The target was the alpha subunit of a phycocyanobilin lyase from Gloeobacterales. Its binding site was a mostly helical surface, where tryptophan and tyrosine side chains lay among small nonpolar residues, arginines and lysines.

Target sequence: MSTTEDTAVERALVEFARAGAPAELLAIVRTIAAAGDPRGTEPLIRALTFNDAAFHDLAIDGLTAIGEPAVEPLLASLDGMDYGARYRALRALVAIGDPRARPAYEYWLGADIIPGVRCICVKGLARFPDTEPLLLKALEDKVWVVRYYAIQMLFERGLTPFTHAALEALATDPERVVRLKLAQIFAQVSAGS

Starting minibinder sequence: MEKISKKELVREALKALYGIDDDDDDDIDEAVDFFMNDGDSFFAEFFDDFLDDASDDLLSDDD

Here is the predicted structure of the unmutated complex.
């Protein structure tokens, strides 16, 4: 009966509040994440902060399954998180795909923060049609990993003559990995024309 | 088309994320092993996503 599953998630929510220690919590979080119930939003956001990777994909998948109701709580949590939890919260927001997250992607891309957080923000922004100037700015990032992400996102959107020219300007990028990516992209474009 | 091994890509990304110079190769190899197996999960999680987003066409089979 469906009421048996409601009872299981209600028990898991109570047990989450009581348990406290991450080592006791994995089965509890799995139950909450599987339910897709908006009442699981706060526990799943908290699970993003745990020091055990076993929780993180469960929490992201659970928040993604909750969807729209998780968006405002996720956004409200970003300022208080360390960089790892913030990265995971932004991953969840990108997976949910709600346009209300766009200001957060713009903000954290611009903050002087860990490059991995900047990368997920580039990925989030790439989903919006009018963010090409922000992706082009990311091509100038100090860290090659961010530049590489921006290259990939611009390519996936479909290159225009303008963005193709912007990528050609990176052919002399100091980082070998960036140059390899560009050569690969340009070989594909030439083969497809 | 020229490719790069997964291990080399992870190594180069780790250097960029932690600001580590090329001159510390043994330290970098230890750091890669630590962060992929025993350390804070952020780098492993980020790099799994990075590999998924970065296209398998760049990676060689020589892992």
């Amino acid at each position: 009966m469906s009421t048996t599953e409601d009872t299981a998630v209600e028990r898991a929510l109570v047990e989450f509040a009581r348990a406290g220690a991450p080592a006791e919590l994995l089965a509890i979080v799995r139950t909450i994440a599987a339910a897709g119930d908006p009442r699981g939003t706060e526990p799943l956001i908290r699970a993003l902060t745990f020091n055990d990777a076993a929780f993180h994909d469960l929490a992201i998948d659970g928040l993604t399954a909750i969807g729209e109701p998780a968006v405002e709580p996720l956004l409200a949590s970003l300022d208080g998180m360390d960089y790892g939890a913030r990265y995971r919260a932004l991953r969840a927001l990108v997976a949910i795909g709600d346009p209300r997250a766009r200001p957060a992607y713009e903000y954290w891309l611009g903050a002087d923060i860990i490059p991995g957080v900047r990368c997920i923000c580039v990925k989030g922004l790439a989903r919006f049609p009018d963010t090409e100037p922000l992706l082009l700015k990311a091509l100038e990032d100090k860290v090659w990993v961010v530049r590489y992400y921006a290259i990939q996102m611009l390519f996936e959107r479909g290159l225009t003559p303008f963005t193709h020219a912007a990528l050609e300007a990176l052919a002399t990028d100091p980082e070998r990995v960036v140059r390899l990516k560009l050569a690969q992209i340009f070989a594909q474009v030439s083969a497809g024309s | 088309m020229e490719k790069i091994s997964k291990k080399e890509l992870v190594r180069e990304a780790l250097k960029a994320l932690y600001g580590i110079d090329d001159d510390d190769d043994d330290d970098i190899d230890e750091a890669v092993d630590f962060f992929m197996n025993d350390g804070d999960s952020f780098f492993a999680e980020f790099f799994d996503d990075f590999l998924d987003d970065a296209s398998d066409d760049l990676l060689s089979d020589d892992d």

All structures and binding effects described here were computed, and would take experiments to confirm.

The binder had 63 residues, so any higher residue number belongs to the target. Its first helix lay against the target's W144 and V177. Its third helix set F42, F46 and F50 along the surface running from target Y83 to Y149, with neighbouring acidic side chains reaching target R88, R91 and K123. Each round mutated the current lead, initially this starting design, and was compared with it.

Round 1 combined E2S and D49P. E2, in the opening loop, had formed a salt bridge with target R176 and touched L180, while D49, in helix 3, had hydrogen-bonded to target Y87 and paired with R91. The mutations were predicted to be very harmful, and no reliable bound arrangement emerged. Both removed a charge partner, and proline probably also disturbed the helix, but their effects could not be separated.

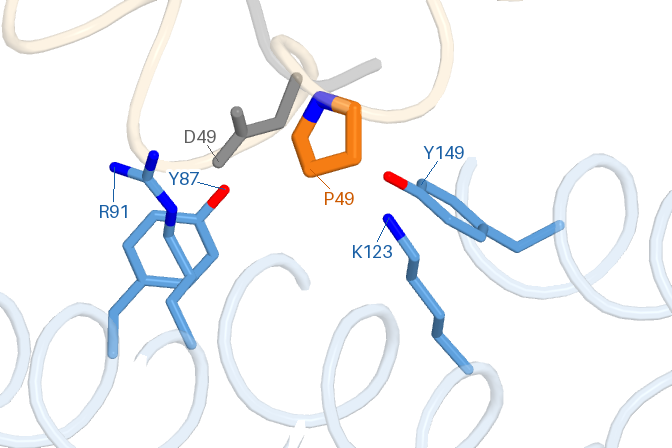
D49P, overlaid on the earlier design's pose near target Y87 and R91, with the old side chain in gray, the new one in orange and target residues in blue. These views use one predicted model apiece and draw its polar contacts as dashes; some don't hold up in repeat predictions, and the text doesn't count them.

Round 2 tested F43E, at a helix 3 position with no consistent target contact. Predicted affinity was higher, and the variant became the current lead. E43 only grazed target Y83. Nearby, binder S41 lost its contacts with target A53 and H56, and binder D40 came close to target D52. These contacts did not explain the gain, although glutamate may have suited an exposed position better than an unused hydrophobic ring.

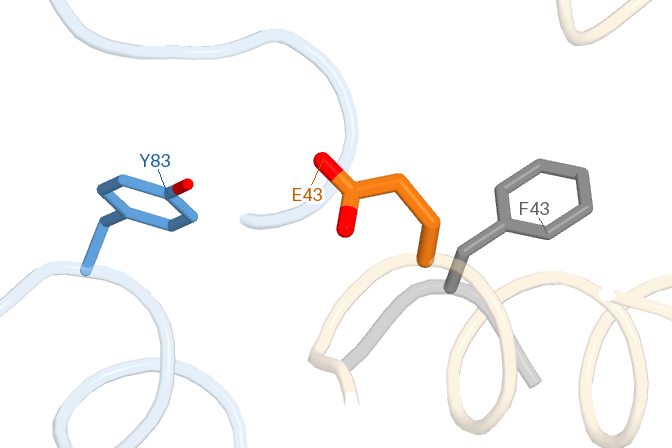
F43E beside target Y83.

Round 3 made A16N in helix 1, where the alanine had rested against target W144. This was predicted to weaken binding greatly. Asparagine still touched the tryptophan, but a larger, polar amide was probably a poor substitute for a methyl group against that ring.

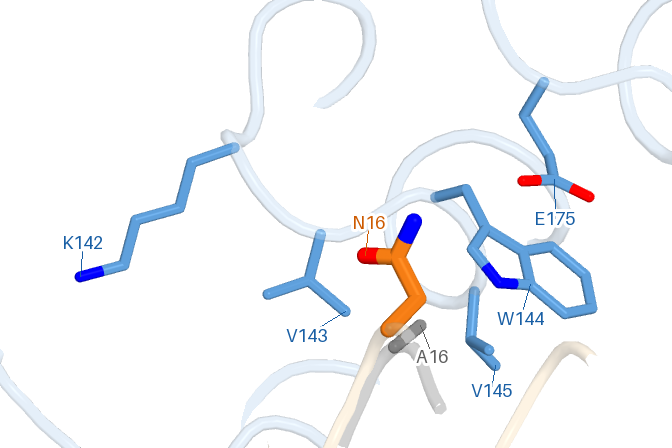
A16N with target W144 and its neighbours V143, V145 and E175.

Round 4 paired E12R with A54V. E12, in helix 1, had touched target W144 and shared a backbone hydrogen bond with it, while sitting near the similarly charged E175. A54, in the loop after helix 3, had just brushed target Y148. The pair was predicted to be helpful, and both mutations were carried forward. R12 kept the W144 contacts, formed a salt bridge with E175 and lay against R176 despite their shared positive charge, while V54 met Y148 more fully. Turning repulsion from E175 into attraction was a plausible cause, though this round alone could not divide the credit.

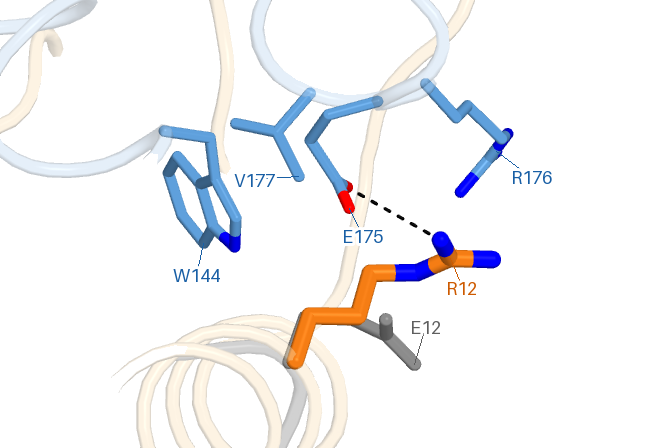
E12R among target W144, E175, R176 and V177.

In round 5, F46V replaced a helix 3 ring that had contacted target Y87, G116, C119 and V145. Predicted affinity was lower. Valine reached only Y87 and G116, and apparently left a space that new contacts elsewhere did not make up for.

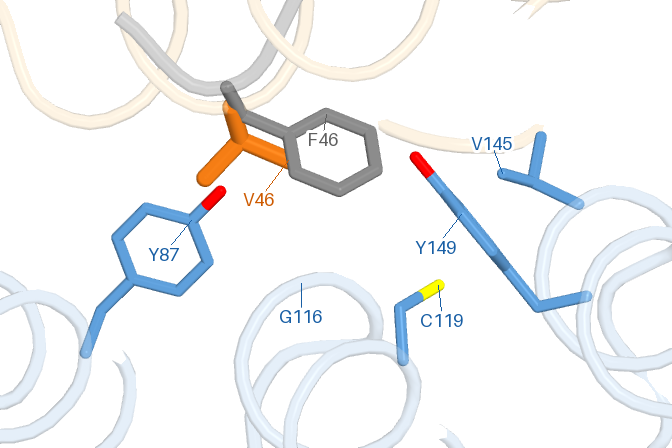
F46V with target Y87, G116, C119 and V145.

Round 6 brought together R12M, F46L and D53W. R12 had paired with target E175, F46 had spanned the patch from Y87 to V145, and D53, in helix 3, had made a salt bridge to target K123 and a hydrogen bond to Y149. The combination was predicted to weaken binding severely. M12 touched E175 and V177 without a charge pair, L46 held only Y87, and W53 lay on Y149, Q152 and M153. Binder F42 also slipped off target Y87 and I114. Lost salt bridges and poorer aromatic packing may both have contributed.

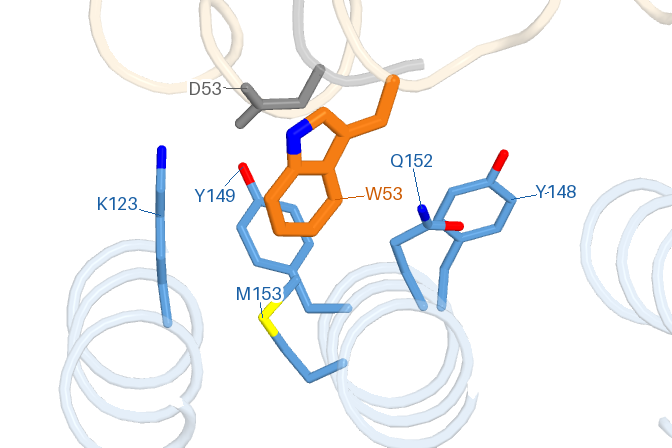
D53W near target K123, Y149, Q152 and M153.

Round 7 tried A13I and F50V. A13, in helix 1, had touched target W144, and F50, in helix 3, had nestled among W144, V145, Y148 and Y149. Together they were predicted to be harmful. V50 retained only Y149, and although I13 added V145, binder A16 came away from W144. A lost ring and crowding at the tryptophan were both possible causes.

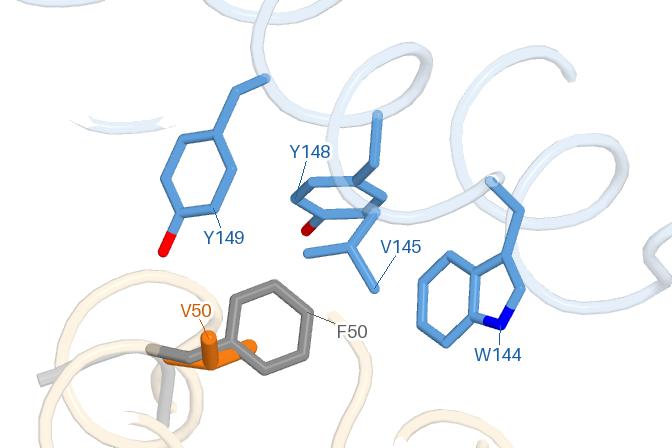
F50V among target W144, V145, Y148 and Y149.

Round 8 made F50Y alone, adding a hydroxyl to the ring in that same cluster. Predicted affinity was far lower. The binder adopted a different pose, in which Y50 touched target W144, Y148 and V177 and had a backbone hydrogen bond with Y148. The original pocket probably could not accommodate the extra polar group.

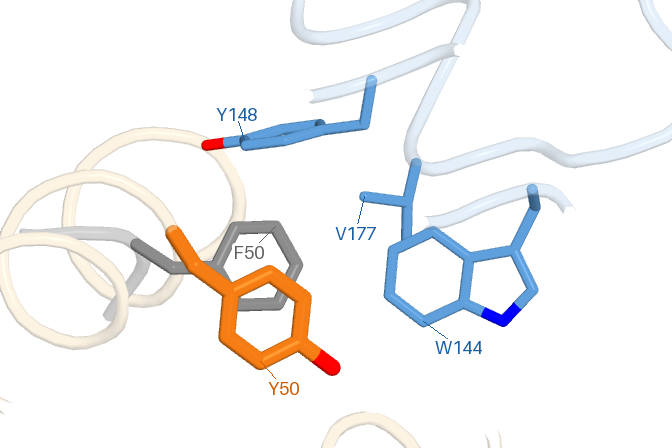
F50Y near target W144, Y148 and V177, with the earlier binder overlaid on the new pose.

Round 9 applied R12E, replacing the arginine that had paired with target E175 and touched W144 and R176, while leaving V54 in place. The reversal was predicted to weaken binding. Glutamate kept the W144 contacts and touched V177, but again faced the negative E175. This isolated a benefit of arginine at position 12, most likely its complementary charge.

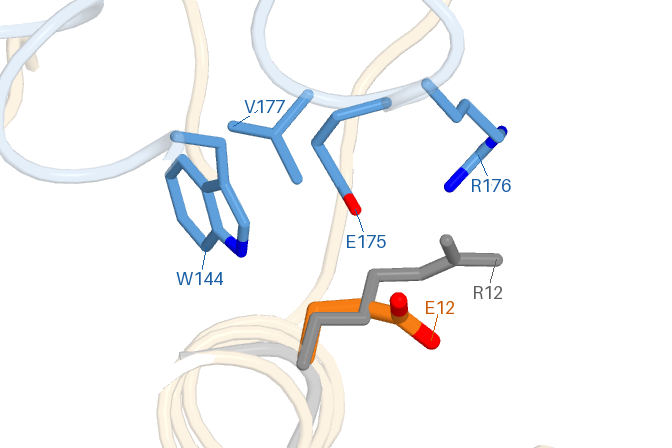
R12E with target W144, E175, R176 and V177.

Round 10 combined D23E, F42Y and S55P. The loop residue D23 had made no lasting target contact, F42 in helix 3 had lain against target Y83, G84, Y87 and I114, and the loop residue S55 had skimmed Y148 and K181. The set was predicted to strengthen binding, and all three mutations entered the current lead. Y42 preserved the ring's contacts and added a hydrogen bond to the backbone of target G116. E23 stayed off the interface and P55 touched it only lightly. Binder I4 and L58 gained contacts with target L180 and K181 respectively, while V54 lost Y148. The new hydrogen bond was an attractive explanation, but proline might also have steadied its loop, and no mutation was tested alone.

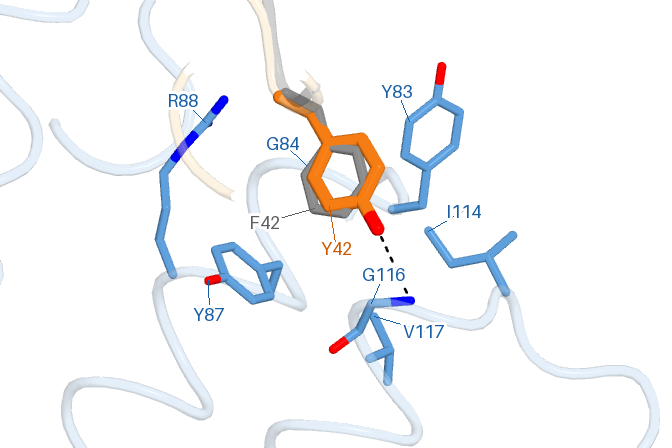
F42Y with target Y83, G84, Y87, I114 and G116.

Round 11 introduced D57S in the closing loop, where aspartate had leaned on target Q184. It was predicted to be harmless but brought no clear gain, so it was not kept. Serine hydrogen-bonded to Q184, apparently trading one modest contact for another.

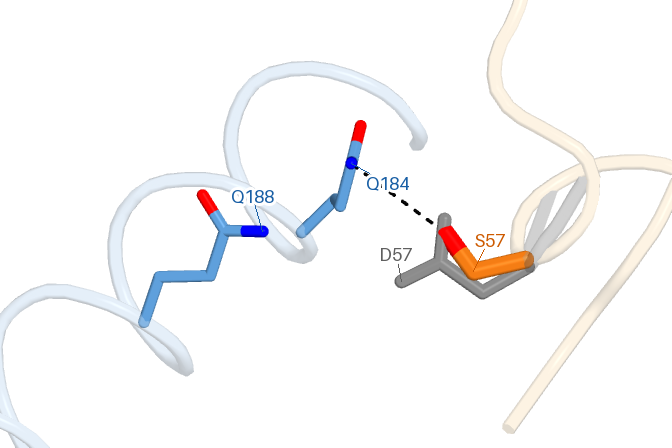
D57S beside target Q184 and Q188.

Round 12 repeated D57S, next to target Q184, together with K7R at a helix 1 position that had no regular target partner. Predicted affinity was essentially unchanged, and the current lead stood. S57 again hydrogen-bonded to Q184, and binder M1 lost its contact with that residue. R7 stayed clear of the target, which probably explained why the conservative swap mattered little.

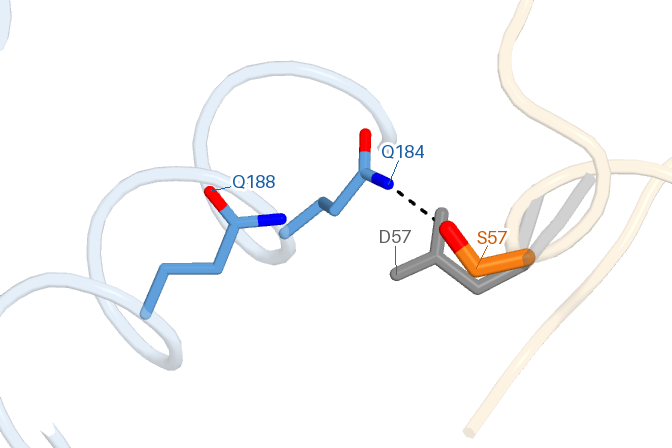
D57S with target Q184 and Q188.

Round 13 joined A13Q, at the alanine against target W144, with D53F, at the aspartate bonded to target K123 and Y149. This pair was predicted to be strongly harmful. Q13 made only glancing contact with W144 and V145. F53 spread over K123, Y149, Q152 and M153, with backbone hydrogen bonds to Y148 and K181, but the salt bridge was gone. As in round 6, broader contact may not have repaid the lost charge, though the glutamine could also have been responsible.

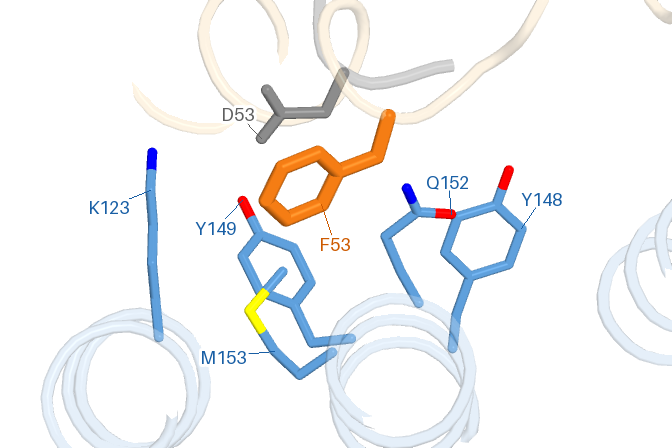
D53F among target K123, Y148, Y149, Q152 and M153.

Round 14 comprised A13I, D22P and D26E. A13 had touched target W144, whereas D22 in a loop and D26 in helix 2 had no persistent target contacts. Binding was predicted to be much weaker. I13 still met W144, and the other two remained off the interface. Binder D40 lost its hydrogen bond to target A53, and D49 its packing against R91, although L17 and E43 gained contacts. Extra bulk at position 13 or an altered loop may have shifted how the binder sat.

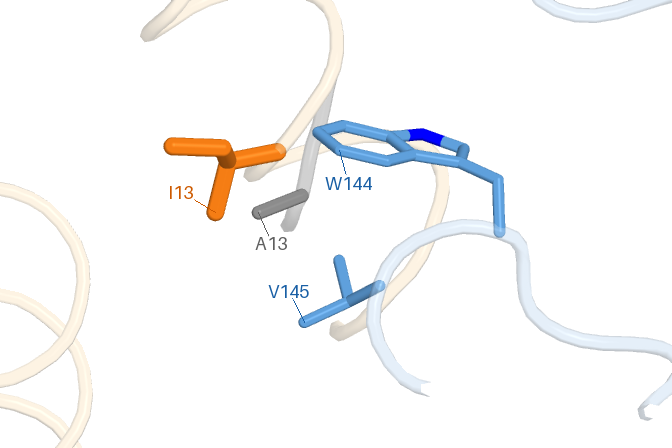
A13I beside target W144 and V145.

Round 15 put A13I with D57S, changing the residues that had touched target W144 and Q184 respectively. Predicted affinity was lower. I13 contacted both W144 and V145, while S57 hardly reached Q184. Since D57S alone had been neutral, isoleucine was the likely cause, perhaps because helix 1 needed a small side chain to sit close to the tryptophan.

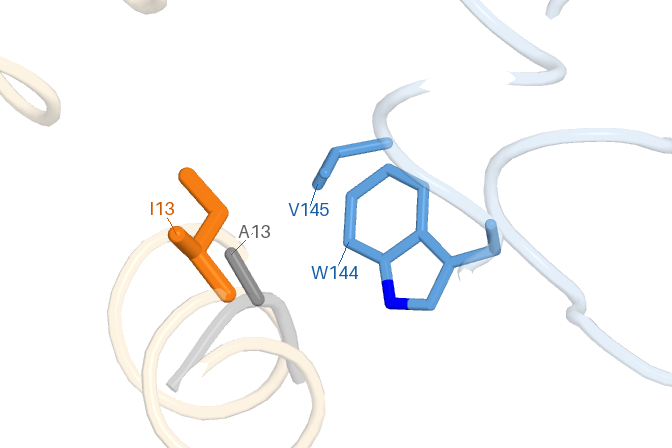
A13I with target W144 and V145.

Round 16 tested L14I, D40G and D57S. L14, in helix 1, had no stable target contact, and D57 had touched target Q184. D40, in the loop before helix 3, had hydrogen-bonded to the backbone of target A53 while lying near the target's acidic D52. The set was predicted to be harmful. G40 escaped that repulsion but lost the hydrogen bond, S57 hydrogen-bonded to Q184, and binder L58 lost contact with K181. A looser loop was one possible cause, and disturbed packing within the binder from I14 was another.

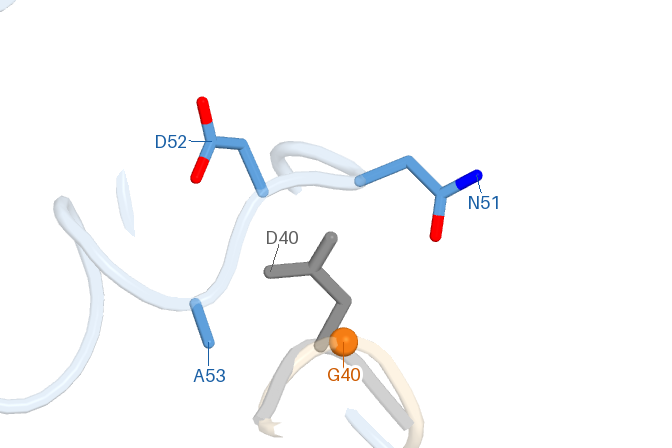
D40G near target N51, D52 and A53.

The best design overall was the one from round 10. It carried E12R, D23E, F42Y, F43E, A54V and S55P, its interface was modelled with confidence, and its predicted affinity was far higher than that of the starting design.

Final binder sequence: MEKISKKELVRRALKALYGIDDEDDDDIDEAVDFFMNDGDSYEAEFFDDFLDDVPDDLLSDDD

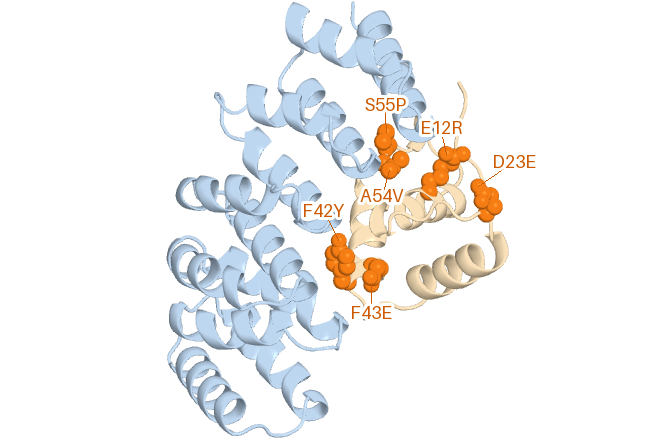
The whole final complex, with the target in pale blue, the binder in pale orange and side chains that differ from the start as orange spheres.

For this target, the predictions favored a binder with an aromatic face on helix 3. That meant phenylalanine at positions 46 and 50 and a ring at 42, where the best design's tyrosine reached the backbone of target G116. Beside those rings, the acidic E45, D49 and D53 paired with target R88, R91 and K123, although E45 was never varied and the other two were changed only alongside other mutations. On helix 1, the predictions favored alanines at 13 and 16 against target W144, and arginine at 12 opposite E175. Glutamate was preferred to phenylalanine at the peripheral position 43, while positions 7 and 57 tolerated the swaps tried. The changes to avoid, on these predictions, were shrinking the rings at 46 or 50, adding a hydroxyl at 50, enlarging the alanines beside W144, placing an acid next to E175 and, less certainly, giving up the polar contacts of D40, D49 or D53.